Variants of an antibody Fv against a bacterial cytosine methyltransferase

The starting design is an antibody Fv modelled against a bacterial cytosine methyltransferase. Nothing here is measured: the structures are predictions, and each swap's effect is inferred from how favorable the computed interface looks. Numbering runs sequentially along each chain and follows no antibody scheme.

Target sequence: MDNYHNLPQKKEIRRTLRNTLTPAEATLWKALKGGQLTGRKFRRQHSAGAYILDFYCPEERLAIELDGAGHYTVSGNQHDAARTAYLNTLGIRVIRFENKLIWSALESVLQTIESKFHLI

Starting design: VH: QVQLVQSGAEVKKPGSSVKVSCKASGGSIDSGTLSWVRQAPGQGLEYLGEVEPLLGESNYNKKFKGRVTITADKSTSTAYMELSSLRSEDTAVYYCARPRWGLSLKPTTLAYWGQGTMVTVSS VL: DVVMTQSPLSLPVTLGQPASISCRSSQSLLTRYGESLLNWFQQRPGQSPRRLIYKVSDRDSGVPDRFSGSGSGTDFTLKISRVEAEDVGVYYCMQSTYQPPTFGQGTKLEIK

Folding the sequences together gives this model.
Amino acid sequence: MDNYHNLPQKKEIRRTLRNTLTPAEATLWKALKGGQLTGRKFRRQHSAGAYILDFYCPEERLAIELDGAGHYTVSGNQHDAARTAYLNTLGIRVIRFENKLIWSALESVLQTIESKFHLI
Amino acid sequence: QVQLVQSGAEVKKPGSSVKVSCKASGGSIDSGTLSWVRQAPGQGLEYLGEVEPLLGESNYNKKFKGRVTITADKSTSTAYMELSSLRSEDTAVYYCARPRWGLSLKPTTLAYWGQGTMVTVSS
Amino acid sequence: DVVMTQSPLSLPVTLGQPASISCRSSQSLLTRYGESLLNWFQQRPGQSPRRLIYKVSDRDSGVPDRFSGSGSGTDFTLKISRVEAEDVGVYYCMQSTYQPPTFGQGTKLEIK
């Protein structure tokens, strides 16, 4: 369960919000879905303990998150660090990209994701 | 296609630090690790570490842990390697290198090399 | 660290004759995807290293087809079918399957 109370009404609202992708997330998903990136299957809006991950590859234990400008402030960086530390305790690796990179450098984003795939 | 141009030769005293730059020119930086390799005079090649420019994440050869800092600045397409607590045995040519451009599977690392930067550590 | 051992370390060759360089790793370089990440580099006198071969046998763009790579597991070979004057230099193998990447000692190719 999450850090928040999961009342039935609130759970349904949270599930609805989780299923709505931003334009950048939708664009990245089109490139990740169906195992298109070297055969790795990704899931959208994956629950991991207290957090919901934008994209998650179970085989690589790799989470991909797209961040808006707020994530690059002091407050956003502190939240990101705590979130990453928690996910690391679950054996989940996290990499984050600014949303704007999806528009300006999608190929480079995909190459960076692929570079994190385990070789062994 | 992409050229890696490094900063000029340096002469340093033991105990000091050196910071070498590596600038990609002739195009935008694609993702991919930018790596540093050194070669002492008359010796072989030795990997120092790397940085992922889009993530700002670095990975170091444990032999140099604590003395090497590798960073990247995407806005200037420049990577940096800083080596601290210099010793005479750190005298070497330092190279930056990166993978081939475009979508490709690993392993395409160290495809393009800079011209090298001679660092001499002497009293 | 994975140890890469080259043989021979010095290789005098007559122009136009074949040359062969061996590289052996202390553990298998085979990835979970069925490929071995073994690379070959050439360093001509006074120059930066240049990658010739990646993934055991794949030639980089602009590398003459007289260069070929082969091998699997722990044993790898670089062959030059007919040595030319511009082939003089030091050749290095490097594994990139494991962190950190590690190089062989180098093989100095000379024309006798």
């Amino acid at each position: 369960m999450d850090n928040y109370h999961n009342l039935p009404q609130k759970k349904e609202i949270r599930r609805t919000l989780r299923n709505t992708l931003t334009p950048a997330e939708a664009t990245l998903w089109k490139a990740l879905k169906g195992g298109q990136l070297t055969g790795r299957k990704f899931r959208r809006q994956h629950s991991a303990g207290a957090y919901i991950l934008d994209f998650y590859c179970p085989e690589e234990r790799l989470a991909i998150e797209l961040d808006g400008a707020g994530h690059y402030t002091v407050s956003g960086n502190q939240h990101d660090a705590a979130r990453t530390a928690y996910l690391n305790t679950l054996g989940i690796r996290v990499i984050r990209f600014e949303n704007k990179l999806i528009w300006s450098a999608l190929e480079s984003v995909l190459q960076t994701i692929e570079s994190k795939f385990h070789l062994i | 296609q992409v050229q890696l141009v490094q900063s000029g030769a340096e002469v340093k005293k033991p105990g000091s630090s050196v910071k070498v730059s590596c600038k990609a020119s002739g195009g935008s930086i694609d993702s991919g690790t930018l790596s540093w390799v050194r070669q002492a005079p008359g010796q072989g090649l030795e990997y120092l570490g790397e940085v992922e420019p889009l993530l700002g994440e670095s990975n170091y050869n444990k032999k140099f842990k604590g003395r090497v800092t590798i960073t990247a600045d995407k806005s200037t397409s420049t990577a940096y390697m800083e080596l601290s607590s210099l010793r005479s045995e750190d005298t070497a040519v330092y190279y930056c290198a990166r993978p081939r451009w475009g979508l490709s599977l690993k392993p395409t690392t160290l495809a393009y090399w800079g011209q090298g930067t001679m660092v001499t550590v002497s009293s | 660290d994975v140890v890469m051992t080259q043989s021979p370390l010095s290789l005098p060759v007559t122009l136009g004759q074949p040359a062969s360089i061996s590289c052996r790793s202390s553990q298998s370089l085979l990835t979970r995807y069925g490929e071995s990440l073994l690379n070959w580099f050439q360093q001509r006198p006074g120059q930066s290293p240049r990658r010739l071969i990646y993934k055991v046998s794949d030639r980089d763009s602009g590398v003459p087809d007289r260069f070929s790579g082969s091998g699997s597991g722990t044993d790898f070979t670089l062959k030059i079918s007919r040595v030319e004057a511009e082939d003089v230099g030091v050749y290095y193998c490097m594994q990139s399957t494991y962190q950190p990447p590690t190089f062989g000692q180098g093989t100095k190719l000379e024309i006798k």

The heavy chain lies against a helix and a strand of the target. In CDR-H2, heavy-chain L54 rests on target F97, S108, V109 and T112, heavy-chain L55 covers target I95, F97 and T112, and heavy-chain E57 forms a salt bridge with target K116. In CDR-H1, heavy-chain D30 and S31 hydrogen bond to target S108, and S31 also bonds to target Q111.

The light chain holds the target's C-terminal tail. Light-chain T31, R32, Y33 and L37 surround target L119, while light-chain R32, T97 and Y98 meet target I120. Light-chain R32 also makes a backbone-to-backbone hydrogen bond with target L119 and salt bridges with target E59 and E60, though it lies near the like charge of target R40. Each step is made on, and compared with, the best design so far, called the parent.

Step 1 swaps in heavy-chain L55Y, which is predicted to weaken binding greatly. The leucine fits against target I95, F97 and T112, whereas the tyrosine variant cannot be placed with confidence. A larger ring with a polar tip probably suits this mostly hydrophobic patch poorly.

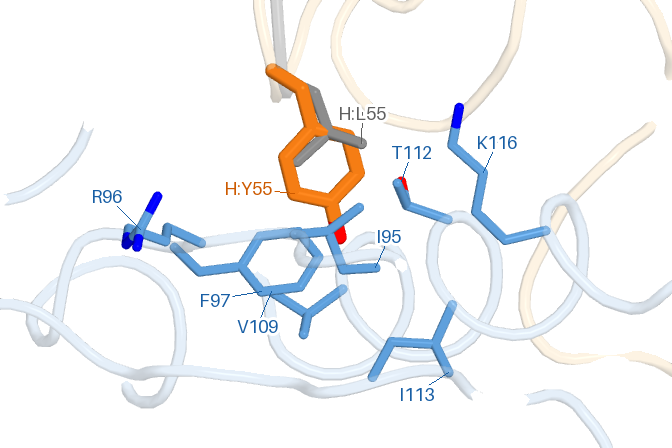
Heavy-chain L55Y laid onto the parent's pose near target I95, F97 and T112, with the old side chain gray, the new one orange and target residues blue. Dashes in these pictures mark polar contacts in a single prediction; the description keeps to bonds found in a majority of the models.

Step 2 combines heavy-chain K106Y with light-chain T31M, and the pair is computed to be strongly unfavorable. In the parent, the CDR-H3 lysine only grazes target E114, and the CDR-L1 threonine sits against target L119. Both swaps add bulk, but with no reliable pose, neither can be singled out.

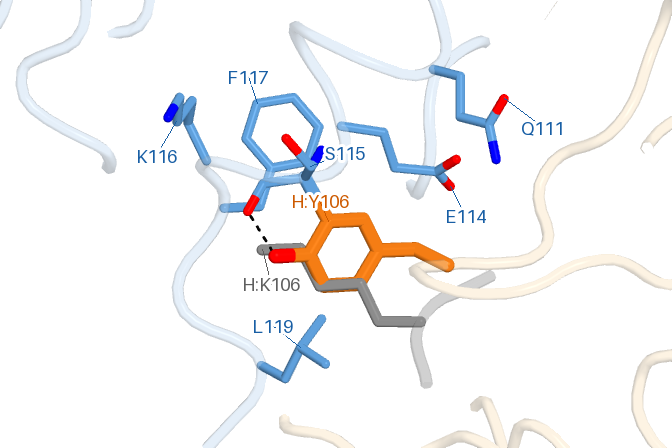
Heavy-chain K106Y, with target E114, S115 and L119 among the residues shown.

In step 3, heavy-chain L110E together with light-chain T31L is expected to hurt badly. Heavy-chain L110, in CDR-H3, has no lasting target contact, so a charge there might disturb the antibody's own packing. The new light-chain leucine might instead crowd target L119. The variant's placement is too uncertain to tell.

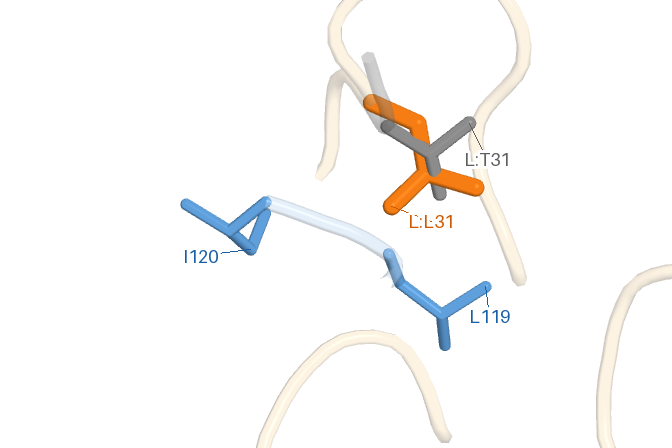
Light-chain T31L laid onto the parent's pose beside target L119 and I120.

Step 4, heavy-chain K106L, is predicted to leave binding about the same. Lysine and leucine alike only brush target E114, which suggests that the positive charge contributes little here. The swap is not kept, and the starting design remains the parent.

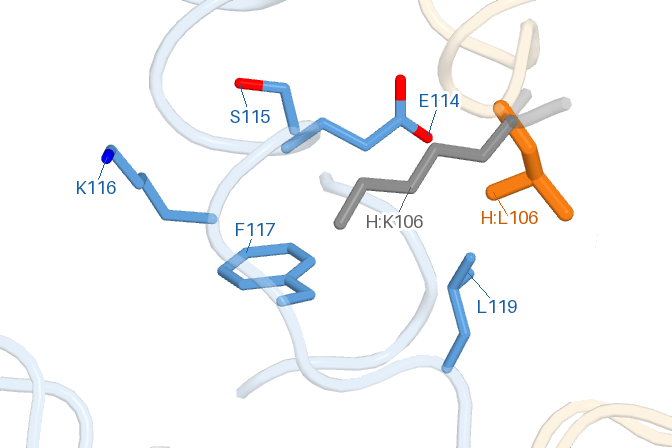
Heavy-chain K106L near target E114, S115 and K116.

Step 5 pairs heavy-chain L55N with light-chain R32Y, and predicted binding weakens sharply. No dependable pose emerges. Asparagine would put a polar group against target I95 and F97, and tyrosine cannot replace the arginine's salt bridges to target E59 and E60, so either swap or both could be responsible.

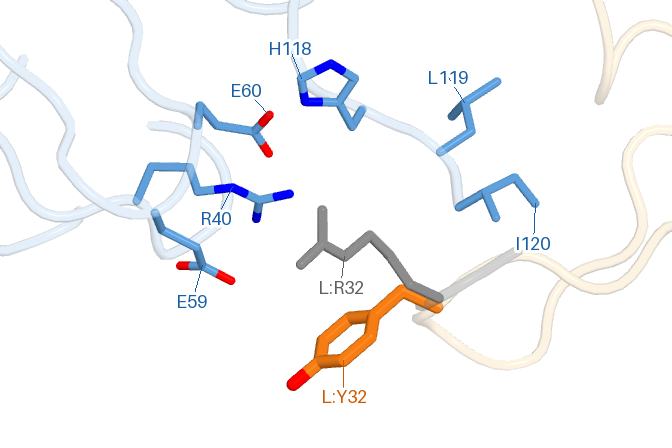
Light-chain R32Y laid onto the parent's pose among target R40, E59, E60 and L119.

Step 6 introduces heavy-chain T33P and W101R, which together are computed to be favorable. Heavy-chain position 33, in CDR-H1, has no consistent target contact before or after. In CDR-H3, the tryptophan has none either, but the arginine lies against target E107 and forms a salt bridge with it. That charge pair on the helix is a plausible source of the gain, although this step does not separate the swaps. Both are carried forward.

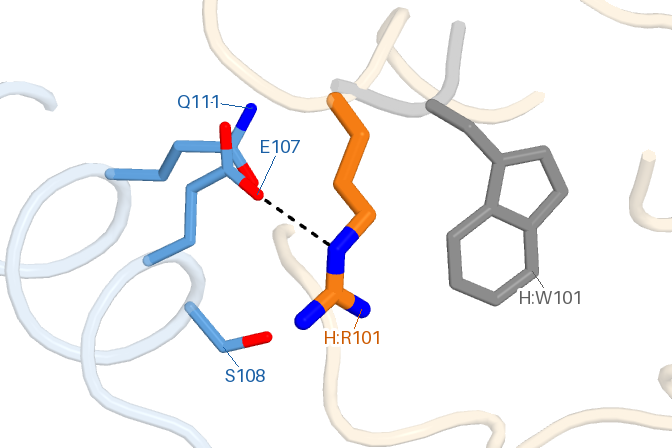
Heavy-chain W101R beside target E107, S108 and Q111.

Step 7 is heavy-chain T108R, and it is expected to help. Neither threonine nor arginine at this CDR-H3 position stays in touch with the target, so the contacts do not explain the result. The arginine joins the parent.

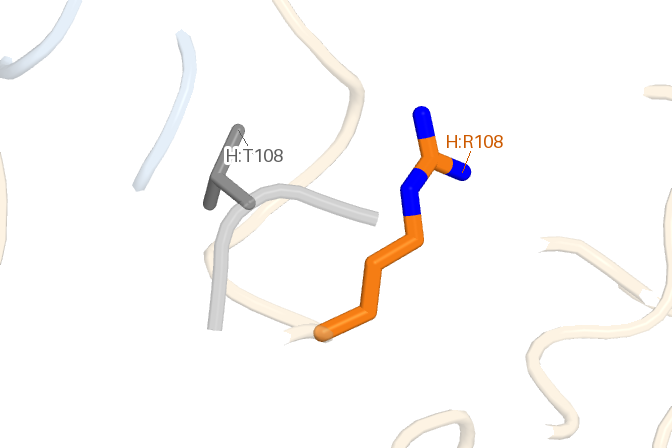
Heavy-chain T108R, with the old binder laid onto the new pose and no target residue close enough to draw.

With heavy-chain R101H, step 8 is predicted to weaken binding. The salt bridge to target E107 disappears, and the shorter, mostly neutral histidine only skims target E107 and Q111. This single swap supports the idea that a long, positive side chain is useful here, and the arginine stays.

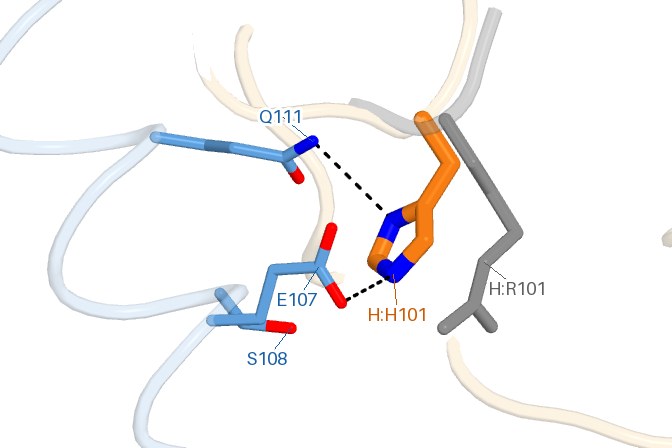
Heavy-chain R101H beside target E107, S108 and Q111.

Step 9 makes heavy-chain E52A and light-chain T31M, a combination computed to be unfavorable. In CDR-H2, alanine gives up the glutamate's hydrogen bond to target S115, while the methionine keeps contact with target L119 and reaches target R40. The pose shifts. Heavy-chain P33 and P99 settle onto the helix, but heavy-chain D30 and G102 lose backbone hydrogen bonds to target S108 and Q111, and heavy-chain L103 leaves target L110. The losses appear to outweigh the gains, and neither swap is kept.

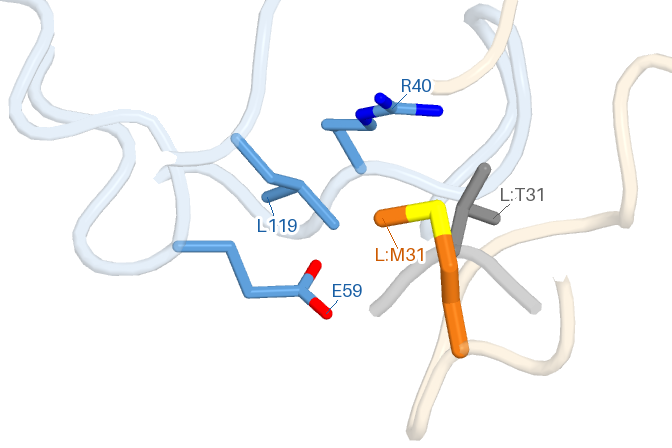
Light-chain T31M near target R40, E59 and L119, with the old binder laid onto the new pose.

In step 10, heavy-chain L54V and light-chain R32H are expected to hurt severely. The parent's leucine nestles among target F97, L101, S108, V109 and T112, and its arginine pairs with target E59 and lies along the tail. Shorter side chains may fall short at both sites, but the variant has no trustworthy pose in which to check this.

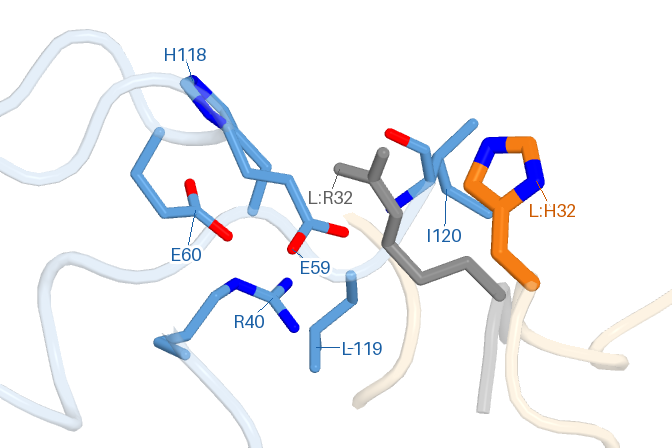
Light-chain R32H laid onto the parent's pose among target R40, E59, L119 and I120.

Step 11, heavy-chain P33N, is computed to be unfavorable. Both residues make only glancing contact with target S115, and the differences lie nearby. Heavy-chain D30 and E52 lose hydrogen bonds to target S108 and S115, although heavy-chain S31 and E52 gain some packing. Proline may help by holding CDR-H1 in shape, and it is retained.

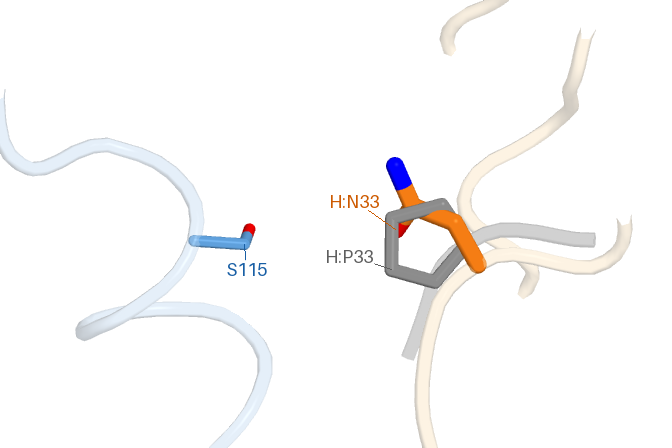
Heavy-chain P33N next to target S115.

Step 12 brings heavy-chain S104T and light-chain R32N, which are predicted to weaken binding. The CDR-H3 swap loses a backbone hydrogen bond to target E114. The asparagine keeps the backbone bond with target L119 and adds hydrogen bonds to target R40 and the backbone of target H118, but it lacks the salt bridge to target E59 and the contact with target I120. Light-chain Y33 also loses its hydrogen bond to target R40. The new bonds apparently do not compensate, though the cost cannot be assigned to one swap.

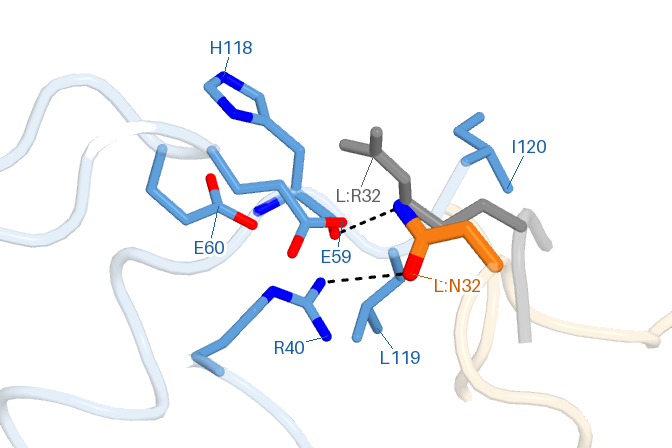
Light-chain R32N among target R40, E59, H118 and L119.

Heavy-chain L54Q, in step 13, is computed to be highly unfavorable. Glutamine hydrogen bonds to target S108 and still meets target T112, but the packing against target F97, L101 and V109 is gone. Heavy-chain D30 and G102 also lose hydrogen bonds to the helix. A polar contact seems a poor exchange for covering this hydrophobic surface.

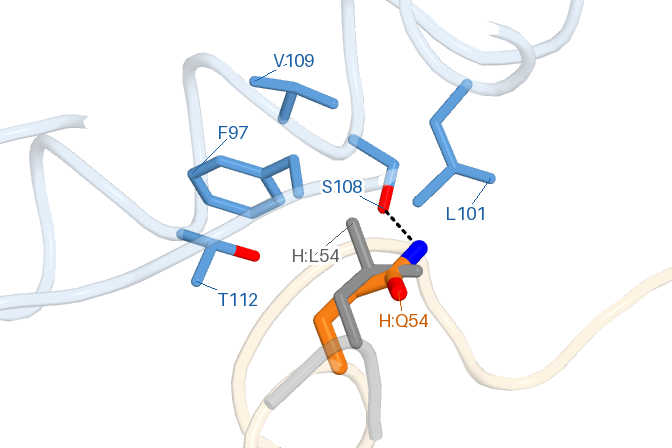
Heavy-chain L54Q among target F97, L101, S108, V109 and T112.

Step 14 combines heavy-chain E52L and R100N, and the pair is predicted to strengthen binding. Leucine drops the hydrogen bond to target S115 and only lightly touches target S115 and K116. In CDR-H3, the asparagine makes a backbone hydrogen bond to target Q111, which the arginine merely grazes. Heavy-chain P33 now packs against target Q111, heavy-chain R98 hydrogen bonds to it, and heavy-chain G32 gains a backbone hydrogen bond to target S108. Heavy-chain D30, G102 and L105 lose backbone hydrogen bonds to the helix. A closer fit around target Q111 may explain the gain, but neither swap is tested alone. Both are kept.

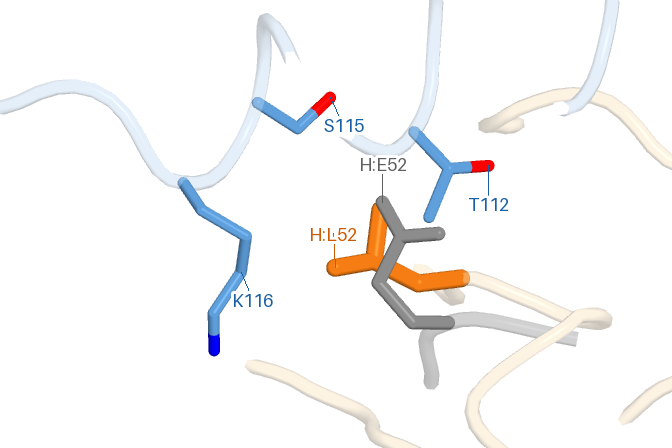
Heavy-chain E52L near target T112, S115 and K116.

The best design of the series carries heavy-chain T33P, E52L, R100N, W101R and T108R, with the light chain unchanged. Its interface is modelled with confidence and is computed to be far more favorable than that of the start.

Final design: VH: QVQLVQSGAEVKKPGSSVKVSCKASGGSIDSGPLSWVRQAPGQGLEYLGEVLPLLGESNYNKKFKGRVTITADKSTSTAYMELSSLRSEDTAVYYCARPNRGLSLKPRTLAYWGQGTMVTVSS VL: DVVMTQSPLSLPVTLGQPASISCRSSQSLLTRYGESLLNWFQQRPGQSPRRLIYKVSDRDSGVPDRFSGSGSGTDFTLKISRVEAEDVGVYYCMQSTYQPPTFGQGTKLEIK

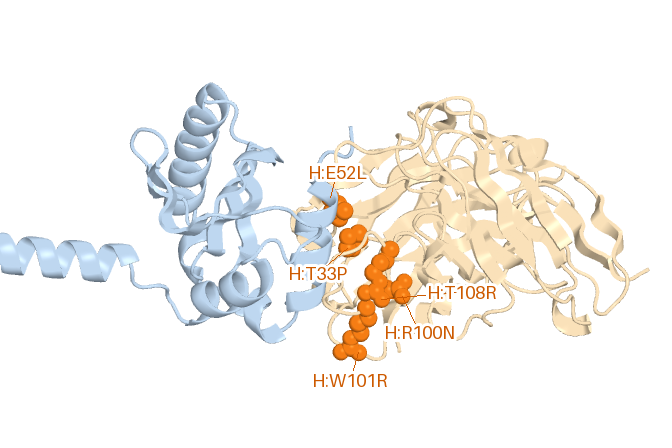
The whole final complex, with the target pale blue, the binder pale orange and the side chains that differ from the start as orange spheres.

Against this target, the predictions favor leucines at heavy-chain 54 and 55, covering the hydrophobic patch around target I95, F97, L101 and V109. Along the helix, they favor complementary charges, with heavy-chain R101 facing target E107 and the unvaried heavy-chain E57 facing target K116, plus hydrogen bonds to target S108 and Q111. Heavy-chain P33, the L52 and N100 pair, and R108 are also preferred, the last without a contact to explain it. At the target's tail, the favored arrangement keeps light-chain T31, R32, Y33, L37, T97 and Y98 around target L119 and I120.

The predictions argue most directly against glutamine at heavy-chain 54 and tyrosine at 55, and less sharply against histidine at heavy-chain 101 and asparagine at 33. They also disfavor every variant that enlarges light-chain T31 or replaces light-chain R32, though each of those carries a second swap that may share the blame.